A phenylalanine sits on a strand of this target, a DUF4360 domain-containing protein from Oligoflexales, with other aromatic rings, acidic side chains and a polar loop around it. An 83-residue helical minibinder is modelled against this surface.

Target sequence: MKLLGTVASLLLASNLMAGVDVRFSGSCADQGDFDAQGADVEYFGLGLDLFGENKAECVITTTIPAKRGFTINVSDFKAEGFAQVEGSGFASMFVNHRFNGQTVRGVRDFTNKTGNLLVAQRAIGVSKCDSKVVLRTKLTTTARNADLFQDSAQSNTVRYKIRYVRCR

Starting binder sequence: MSREERERRREIKKEEMQEIVEIVLKTKDEISKLKSDEDIDEFADRKFSFIKPDLSDEDYEAVRDVAFRYIKHKAERALKENQ

Predicted structure:
């Protein structure tokens, strides 16, 4: 992309996500990154694996620029993990968002046996017309007598959709 | 992170992750005797080399990196439990 000569055409296709600013703190401060393509935003490098630790927490602040005549719909959030649980141990993943300062109800998945974890939220928020979005997402992994693979597995993504929707 | 850095940072597939977990659980006693990073690396290569023909060099390296981290964790935990 960066080395291609046809910037205008590529910017139109990828510019649906142009100007998205993302800041990472907590477990993801050093290695956190994102990819925004089309309507999809995905995060990685979040530092949420637990191999002997009991807790990790990543805070992601995403600013989505306003577009005149449009609202911004943030939806279809998904965070995935896998836990190997020993004995009476457990693992969990919890996601909490603030959408333009408003708390979105938190979602958790919990397991006391070996298996997959999935946190999914179909609706996160819709902005007012002509307004930007500041989305603050906090992801918390916890474990006791368990190991949690989050960052290291290709199928264990953290993603959601952004759509610009014309105001009525 | 650049696209090149993200592509170098290979994530493993779910099936490969499950294989790592199964092998580590099956070989817990052997892992408890590993003393150094070099021993852990050699162990991981020995136990996972069977999947190498099915993977690119980069994908195999990703499996080996995750396996190394997980085995090292288990070896260190076994050392603490024996003290």
């Amino acid at each position: 992309m960066k080395l291609l000569g046809t910037v205008a055409s590529l910017l139109l296709a990828s510019n649906l996500m142009a100007g998205v600013d993302v800041r990472f703190s907590g477990s993801c401060a050093d290695q956190g990154d994102f990819d925004a393509q089309g309507a999809d935003v995905e995060y990685f490098g979040l530092g949420l694996d637990l191999f002997g630790e009991n807790k990790a927490e990543c805070v992601i602040t995403t600013t989505i620029p306003a577009k005149r005549g449009f609202t911004i719909n943030v939806s279809d959030f998904k965070a995935e993990g896998f836990a190997q649980v020993e004995g009476s141990g457990f693992a969990s993943m919890f996601v909490n968002h603030r959408f333009n300062g408003q708390t979105v109800r938190g979602v958790r998945d919990f397991t006391n046996k070996t298996g997959n974890l999935l946190v999914a939220q179909r609706a996160i928020g819709v902005s007012k017309c002509d307004s930007k979005v500041v989305l603050r997402t906090k992801l918390t992994t916890t474990a006791r007598n368990a190991d949690l693979f989050q960052d290291s597995a290709q199928s264990n993504t953290v993603r959601y959709k952004i759509r610009y929707v014309r105001c009525r | 992170m650049s696209r090149e850095e993200r592509e170098r940072r290979r994530e493993i597939k779910k099936e490969e992750m499950q294989e790592i977990v199964e092998i580590v659980l099956k070989t817990k006693d052997e892992i408890s005797k590993l003393k150094s990073d070099e021993d852990i690396d050699e162990f991981a290569d020995r136990k996972f080399s069977f999947i190498k023909p099915d993977l690119s060099d980069e994908d195999y390296e990703a499996v080996r990196d995750v396996a190394f981290r997980y085995i090292k964790h288990k070896a260190e935990r076994a050392l603490k439990e024996n003290q």

All structures and binding effects here are computed estimates, and only experiments could confirm them.

That phenylalanine is the target's F149. At the start, the binder meets it with M17 and V21 from helix 1 and with V66 and Y70 from helix 3. Further along helix 3, R69, H73, K74 and R77 face the target's D49, F51, E86 and D147. Each mutant is made from, and compared with, the baseline, meaning the best design so far.

Say we engineered S2->G/V21->K/V66->E into the binder. Gain, loss, or no real change in predicted binding?

Result: Loss. The mutant cannot be placed reliably on the target. S2 has no lasting contact to give up, but both valines lie against the target's F149, with V21 also reaching Q84 and V66 reaching S152. Putting charges beside that ring is a plausible cause, though the swaps are not separated.

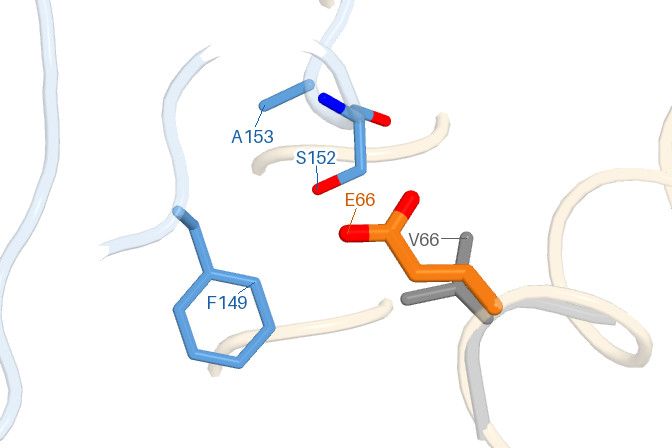
V66->E near the target's F149, S152 and A153, with the old side chain gray, the new one orange and target residues blue. Here and below, any dashes link polar atoms that lie close in one sampled model; some don't hold up in repeat predictions, and the text doesn't count them.

I would be grateful to learn whether K14->Y/Y70->L/K74->E is expected to keep, gain or lose binding.

Result: Likely to lose binding. No trustworthy binding position emerges. K14 only grazes the target's N116, whereas Y70 rests against F51, D147 and F149 and hydrogen-bonds to D147, a bond leucine cannot make. K74 pairs with the target's E86 and D147, which could repel a glutamate. Either helix 3 swap might be responsible.

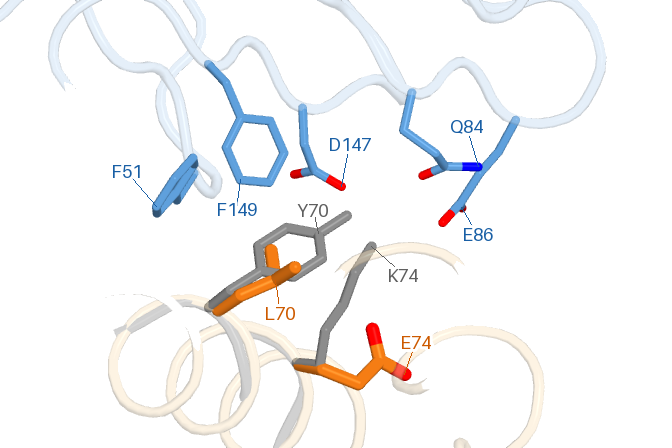
Y70->L/K74->E among the target's F51, Q84, E86, D147 and F149.

Assuming M1->F/L25->F were built, would it be predicted to beat the baseline?

Result: Probably not; they'd be even. Residue 1, at the binder's tip, trades a faint touch on the target's Q31 and D33 for one on Q37. Helix 1's residue 25 loses its slight contact with Q84, while Y70 gains a hydrogen bond there. Neither new ring finds a surface to settle on.

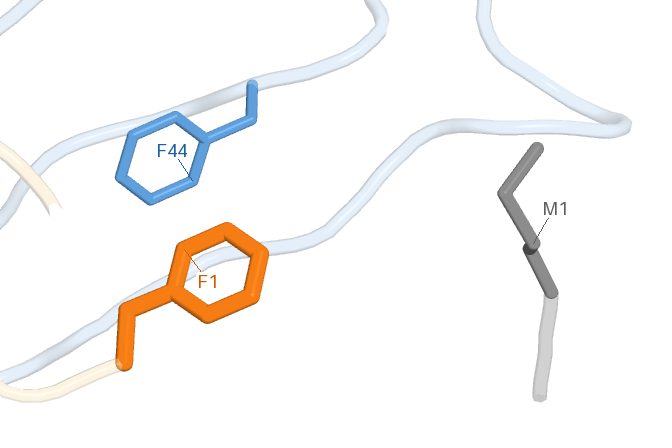
M1->F with the target's F44.

Suppose we put K74->H/R77->E into the binder. Computed gain, loss, or no real change?

Result: No real change. Helix 3 gives up the salt bridges from K74 to the target's E86 and D147 and from R77 to E86. The binder shifts, and its R3 picks up the target's D35 and Q37. The lost pairs may be worth little, as is common for charges exposed to water, or the new contacts may compensate.

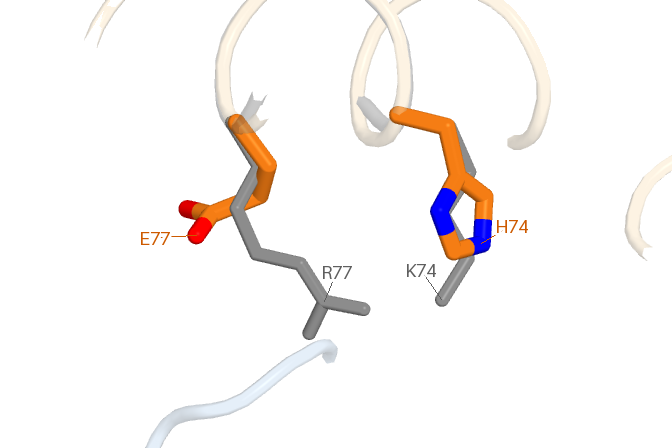
K74->H/R77->E, with no target residue near enough to draw.

Could you tell me whether R9->V/K14->L is expected to keep, gain or lose binding?

Result: Likely to keep it. As the binder repositions, residue 9 leaves the target's F44 and just brushes S155. Nearby on helix 1, L14 settles against the target's F82, where lysine only skimmed N116. One packing contact appears to offset the other.

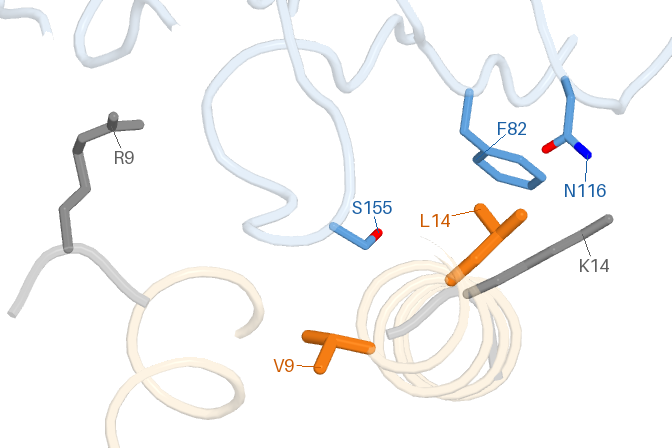
R9->V/K14->L near the target's F82, N116 and S155.

If M1->Y/Y70->I were built, would it outdo the baseline in predicted binding?

Result: Probably not; it would fall short. The model finds no dependable arrangement for the pair. M1 is marginal and has already tolerated an aromatic ring, so suspicion falls on Y70. Like leucine, isoleucine lacks the flat ring and hydroxyl that seem to suit the target's F51, F149 and D147.

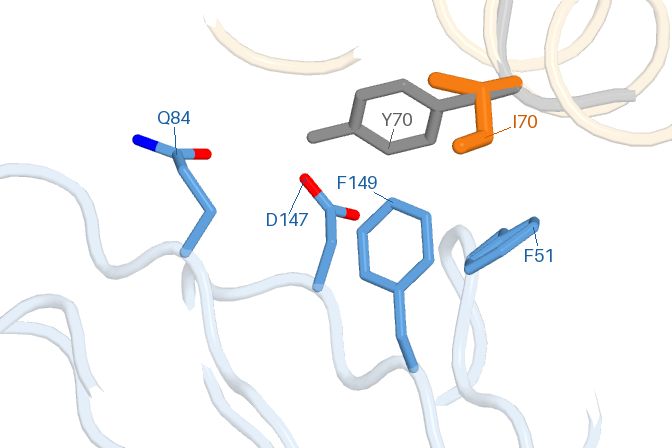
Y70->I among the target's F51, Q84, D147 and F149.

Say we engineered E11->D/L25->M into helix 1. Gain, loss, or no real change in the prediction?

Result: No real change. Glancing contacts become closer ones, D11 with the target's Q154 and M25 with Q84. The binder also moves, bringing its M17 to the target's A153 and its K28 into a salt bridge with E86. The contacts do not explain why these additions bring no benefit.

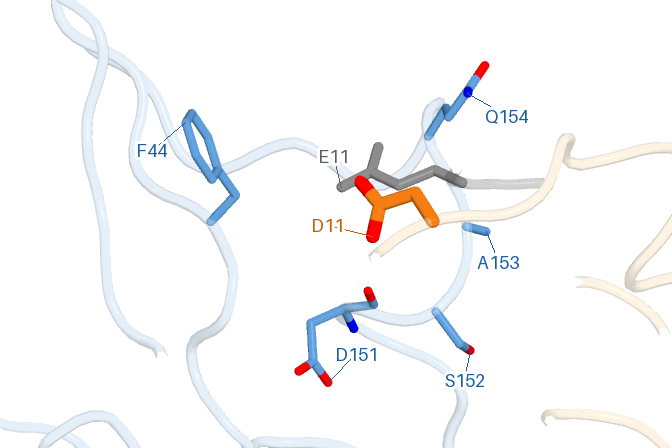
E11->D beside the target's F44 and the loop from D151 to Q154.

I would like to know whether R3->H/E11->D/M17->E is expected to keep, gain or lose binding.

Result: Likely to keep it. Neither H3 nor D11 holds on to the target, and their predecessors did little. E17 loses methionine's contact with the target's F82 but still lies on F149 and hydrogen-bonds to N156. The binder's K14 also bonds to N156, and Y70 to Q84. A charge seems tolerable here, perhaps because its tip finds a polar partner.

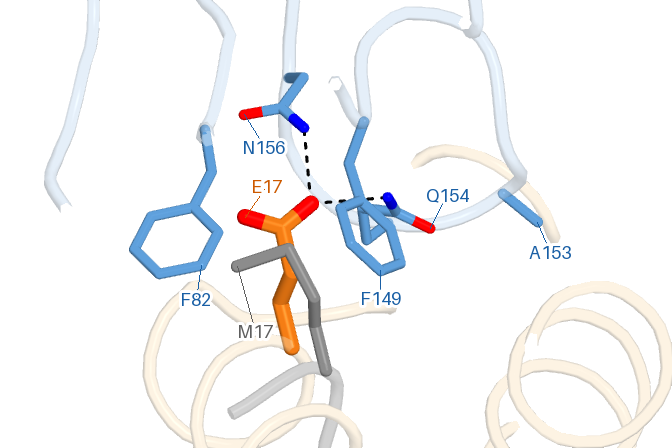
M17->E near the target's F82, F149 and N156.

Assuming K26->A/V66->T were built, would it beat the baseline in the model?

Result: Most likely, yes, and by a wide margin. This mutant becomes the baseline. Residue 26 stays clear of the target either way. T66 keeps valine's contact with the target's F149 but not S152. The binder shifts: V21 leaves F149, while M1 reaches the target's Q154 and R3 engages D35 and the Q37 backbone. Threonine is valine's shape with a hydroxyl, which may suit the border between a ring and a polar loop, but neither swap is tested alone.

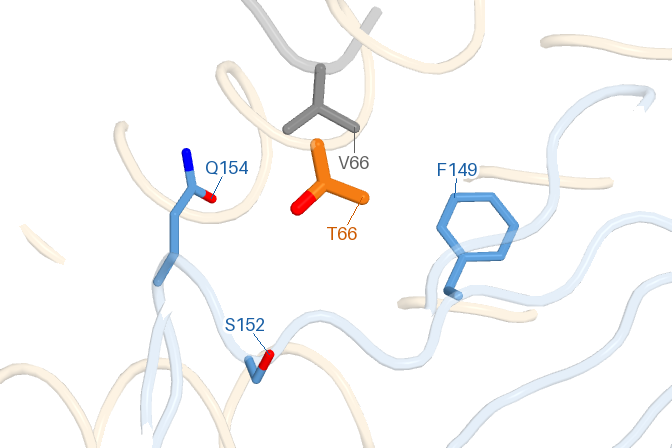
V66->T beside the target's F149, S152 and Q154.

Suppose we introduced E7->L/R10->K into helix 1. Predicted gain, loss, or no real change?

Result: A large loss. In the current baseline, E7 hardly meets the target's N156, but R10 pairs with E80, hydrogen-bonds to N156 and lies along T157 and R159. Neither replacement keeps a stable contact, and the displaced binder loses R3's hold on Q37. Lysine preserves the charge, so arginine's reach and broad hydrogen-bonding tip may be what matters.

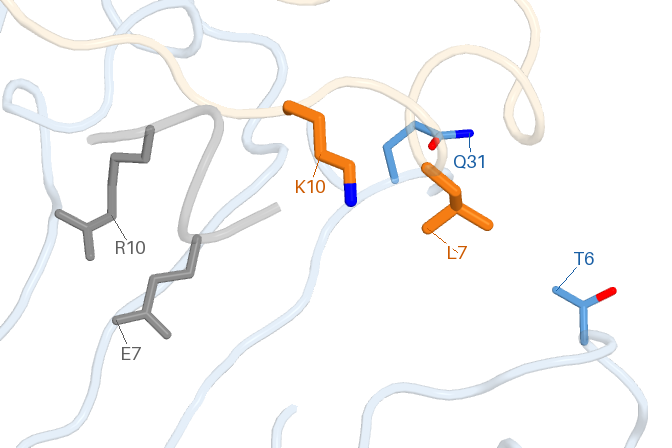
E7->L/R10->K with the target's T6 and Q31.

I would be grateful to learn whether K13->H/R69->N is expected to keep, gain or lose binding.

Result: Likely to lose binding, and heavily. K13 on helix 1 and R69 on helix 3 both pair with the target's D151, and R69 also with D49. H13 merely skims Q154 and S155, N69 has no lasting partner, and the binder's R3 loses its bridge to D35. Shorter, largely uncharged side chains seem a poor match for these aspartates.

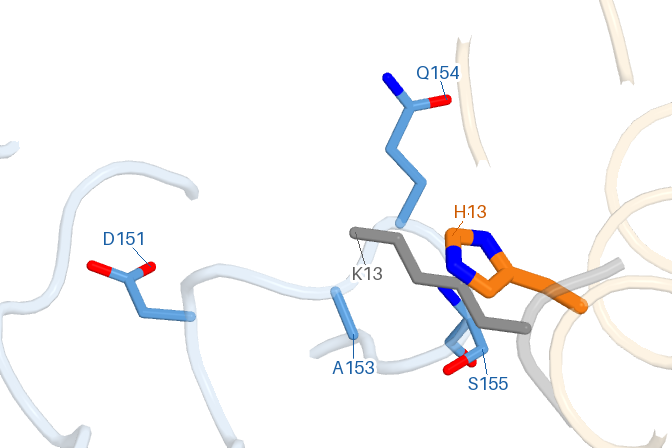
K13->H near the target's D151, A153, Q154 and S155.

Were R6->K/R10->K built, would it be expected to beat the baseline?

Result: Probably not; it would fall far short. R6 bridges to the target's D35 and E42 and lies against F44 and S155, whereas K6 only brushes D33. K10 gives up arginine's network around E80 and N156 for a faint touch on S152, and the binder shifts. With the charge unchanged, this again suggests a need for arginine's shape.

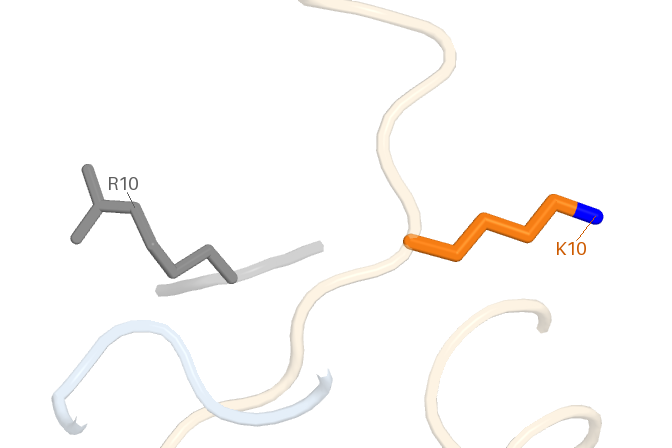
R10->K, with no target residue near enough to draw.

Say we engineered E16->A/M17->I into the binder. Gain, loss, or no real change in modelled binding?

Result: Gain, and this mutant is the new baseline. Residue 16 has no regular target contact before or after. I17 stays on the target's F149 and exchanges F82 for S152. The binder resettles, with R6 bonding to the target's Q37 and R10 pairing with E42, although R3 lets go of D35. Compact isoleucine may fit better between ring and loop, and alanine may steady helix 1.

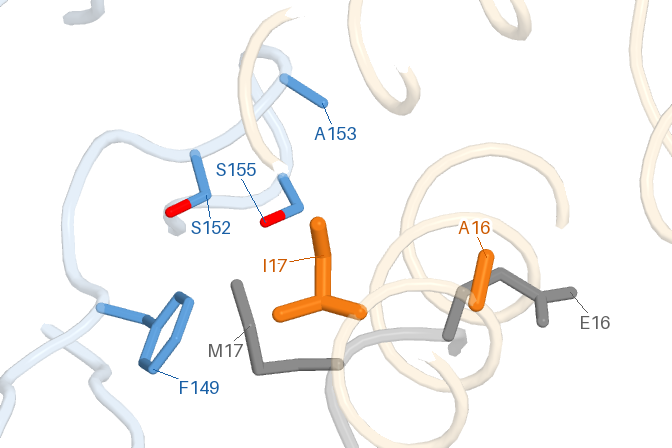
E16->A/M17->I near the target's F149, S152, A153 and S155.

May I ask whether R10->V/I17->F/Q18->N is expected to keep, gain or lose binding?

Result: Likely to lose a great deal, with no credible placement on the target. Valine cannot reproduce R10's salt bridge with the target's E42. Phenylalanine may crowd the space I17 fills by F149 and S152, and asparagine is shorter than Q18, which leans on F82. The blame cannot be divided among these helix 1 swaps.

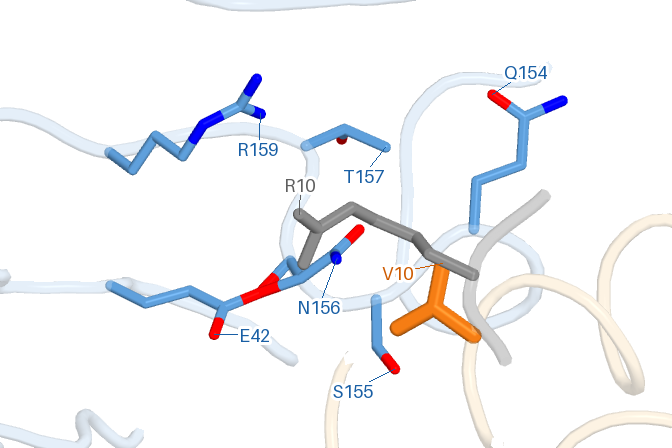
R10->V near the target's E42, S155, T157 and R159.

Assuming I12->A/K14->M/Q18->K were built, would it be predicted to beat the baseline?

Result: Most likely, yes, so it takes over as the baseline. Residue 12 remains out of contact. M14 gives up lysine's bridge to the target's E80 and only lightly touches its neighbours. K18 keeps the contact with F82 and adds a hydrogen bond to N116, a good use of a long, greasy stem with a charged tip. The binder's R6 gains E42 and R10 bonds to the S155 and N156 backbone, while Y70 loses its bond to D147. The credit belongs to the set.

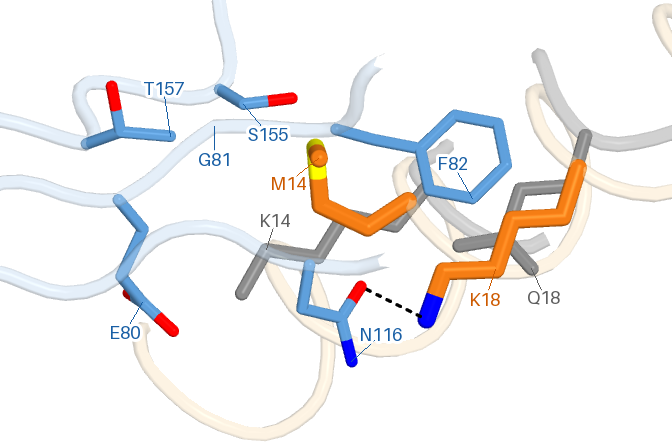
K14->M/Q18->K near the target's E80, F82, N116 and S155.

Suppose we put R3->K/I17->Y/L25->T into helix 1. Computed gain, loss, or no real change?

Result: A large loss. K3 drops arginine's bridge to the target's D40 yet stays near the similarly charged K161. Y17 keeps F149 but exchanges S152 and A153 for D151, and T25 hydrogen-bonds to Q84 where leucine rested on it. The binder's R10 also switches from E42 to E80. The lost bridge or the bulk at 17 may outweigh the new hydrogen bonds.

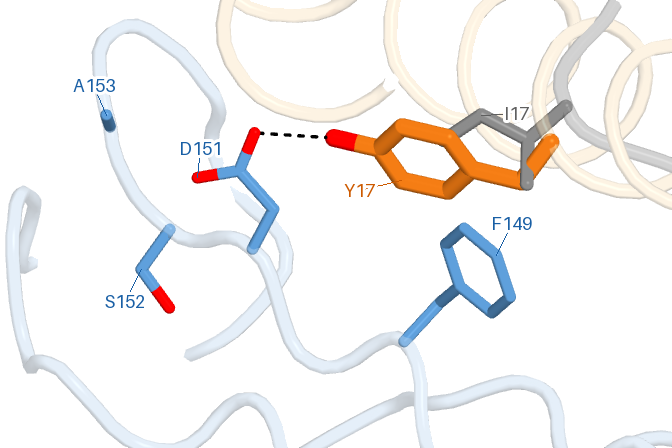
I17->Y beside the target's F149, D151, S152 and A153.

I would be grateful to learn whether R10->Q/V63->S is expected to keep, gain or lose binding.

Result: Likely to lose binding. Q10 lies against the target's N156 but lacks arginine's bridge to E42 and its bonds to the loop backbone. The binder's K13 also loses its backbone bonds to A153 and Q154, though Y70 regains D147. V63, on helix 3, only grazed A153, so residue 10 is the likelier cause.

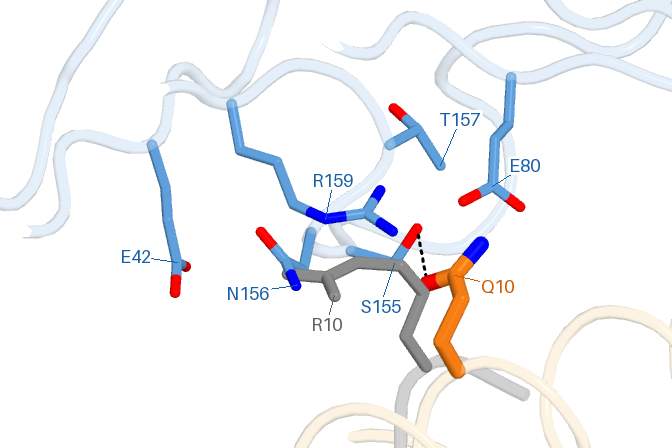
R10->Q near the target's E42, E80, S155, N156 and R159.

The best design overall carries I12->A/K14->M/E16->A/M17->I/Q18->K/K26->A/V66->T. It is predicted to bind far better than the starting binder, and its interface is modelled with confidence.

Final binder sequence: MSREERERRREAKMEAIKEIVEIVLATKDEISKLKSDEDIDEFADRKFSFIKPDLSDEDYEAVRDTAFRYIKHKAERALKENQ

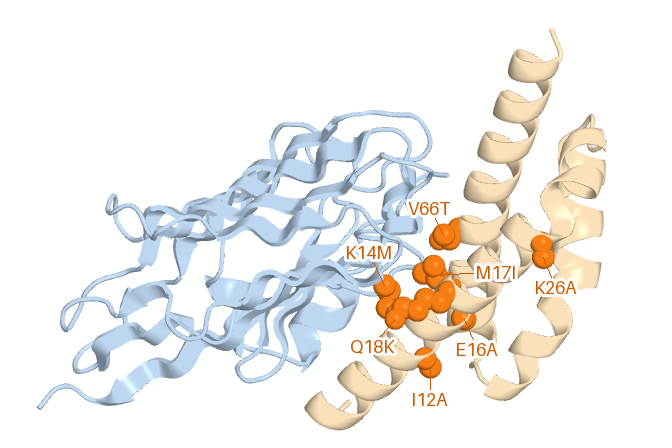
The whole final complex, with the target pale blue, the binder pale orange and side chains that differ from the start as orange spheres.

What does this target want from a binder? The predictions favor compact, uncharged side chains around its F149: I17, V21 and T66, the last of which ends up hydrogen-bonded to the target's A153 backbone. They also favor tyrosine at 70, against the target's F51 and F149. Its neighbour H73 bonds to F51 and D147 but was never varied.

Around that centre, the predictions favor long, basic side chains. R10 has the strongest case, pairing with the target's E42 and gripping the S155 and N156 backbone, and every mutant that replaces it fares worse. The binder's R3 and R6 meet the target's D40, K13 holds the loop at A153 and Q154, K18 spans F82 and N116, and R69 pairs with D49. Positions 74 and 77 look more forgiving, at least in the starting design.

The predictions argue against lysine in place of the helix 1 arginines at 3, 6 and 10, shorter neutral residues at 13 and 69, aromatic rings at 17, aliphatic replacements for Y70, and charges at 21 and 66. Each of these appears only alongside other swaps, so the individual warnings remain inferences.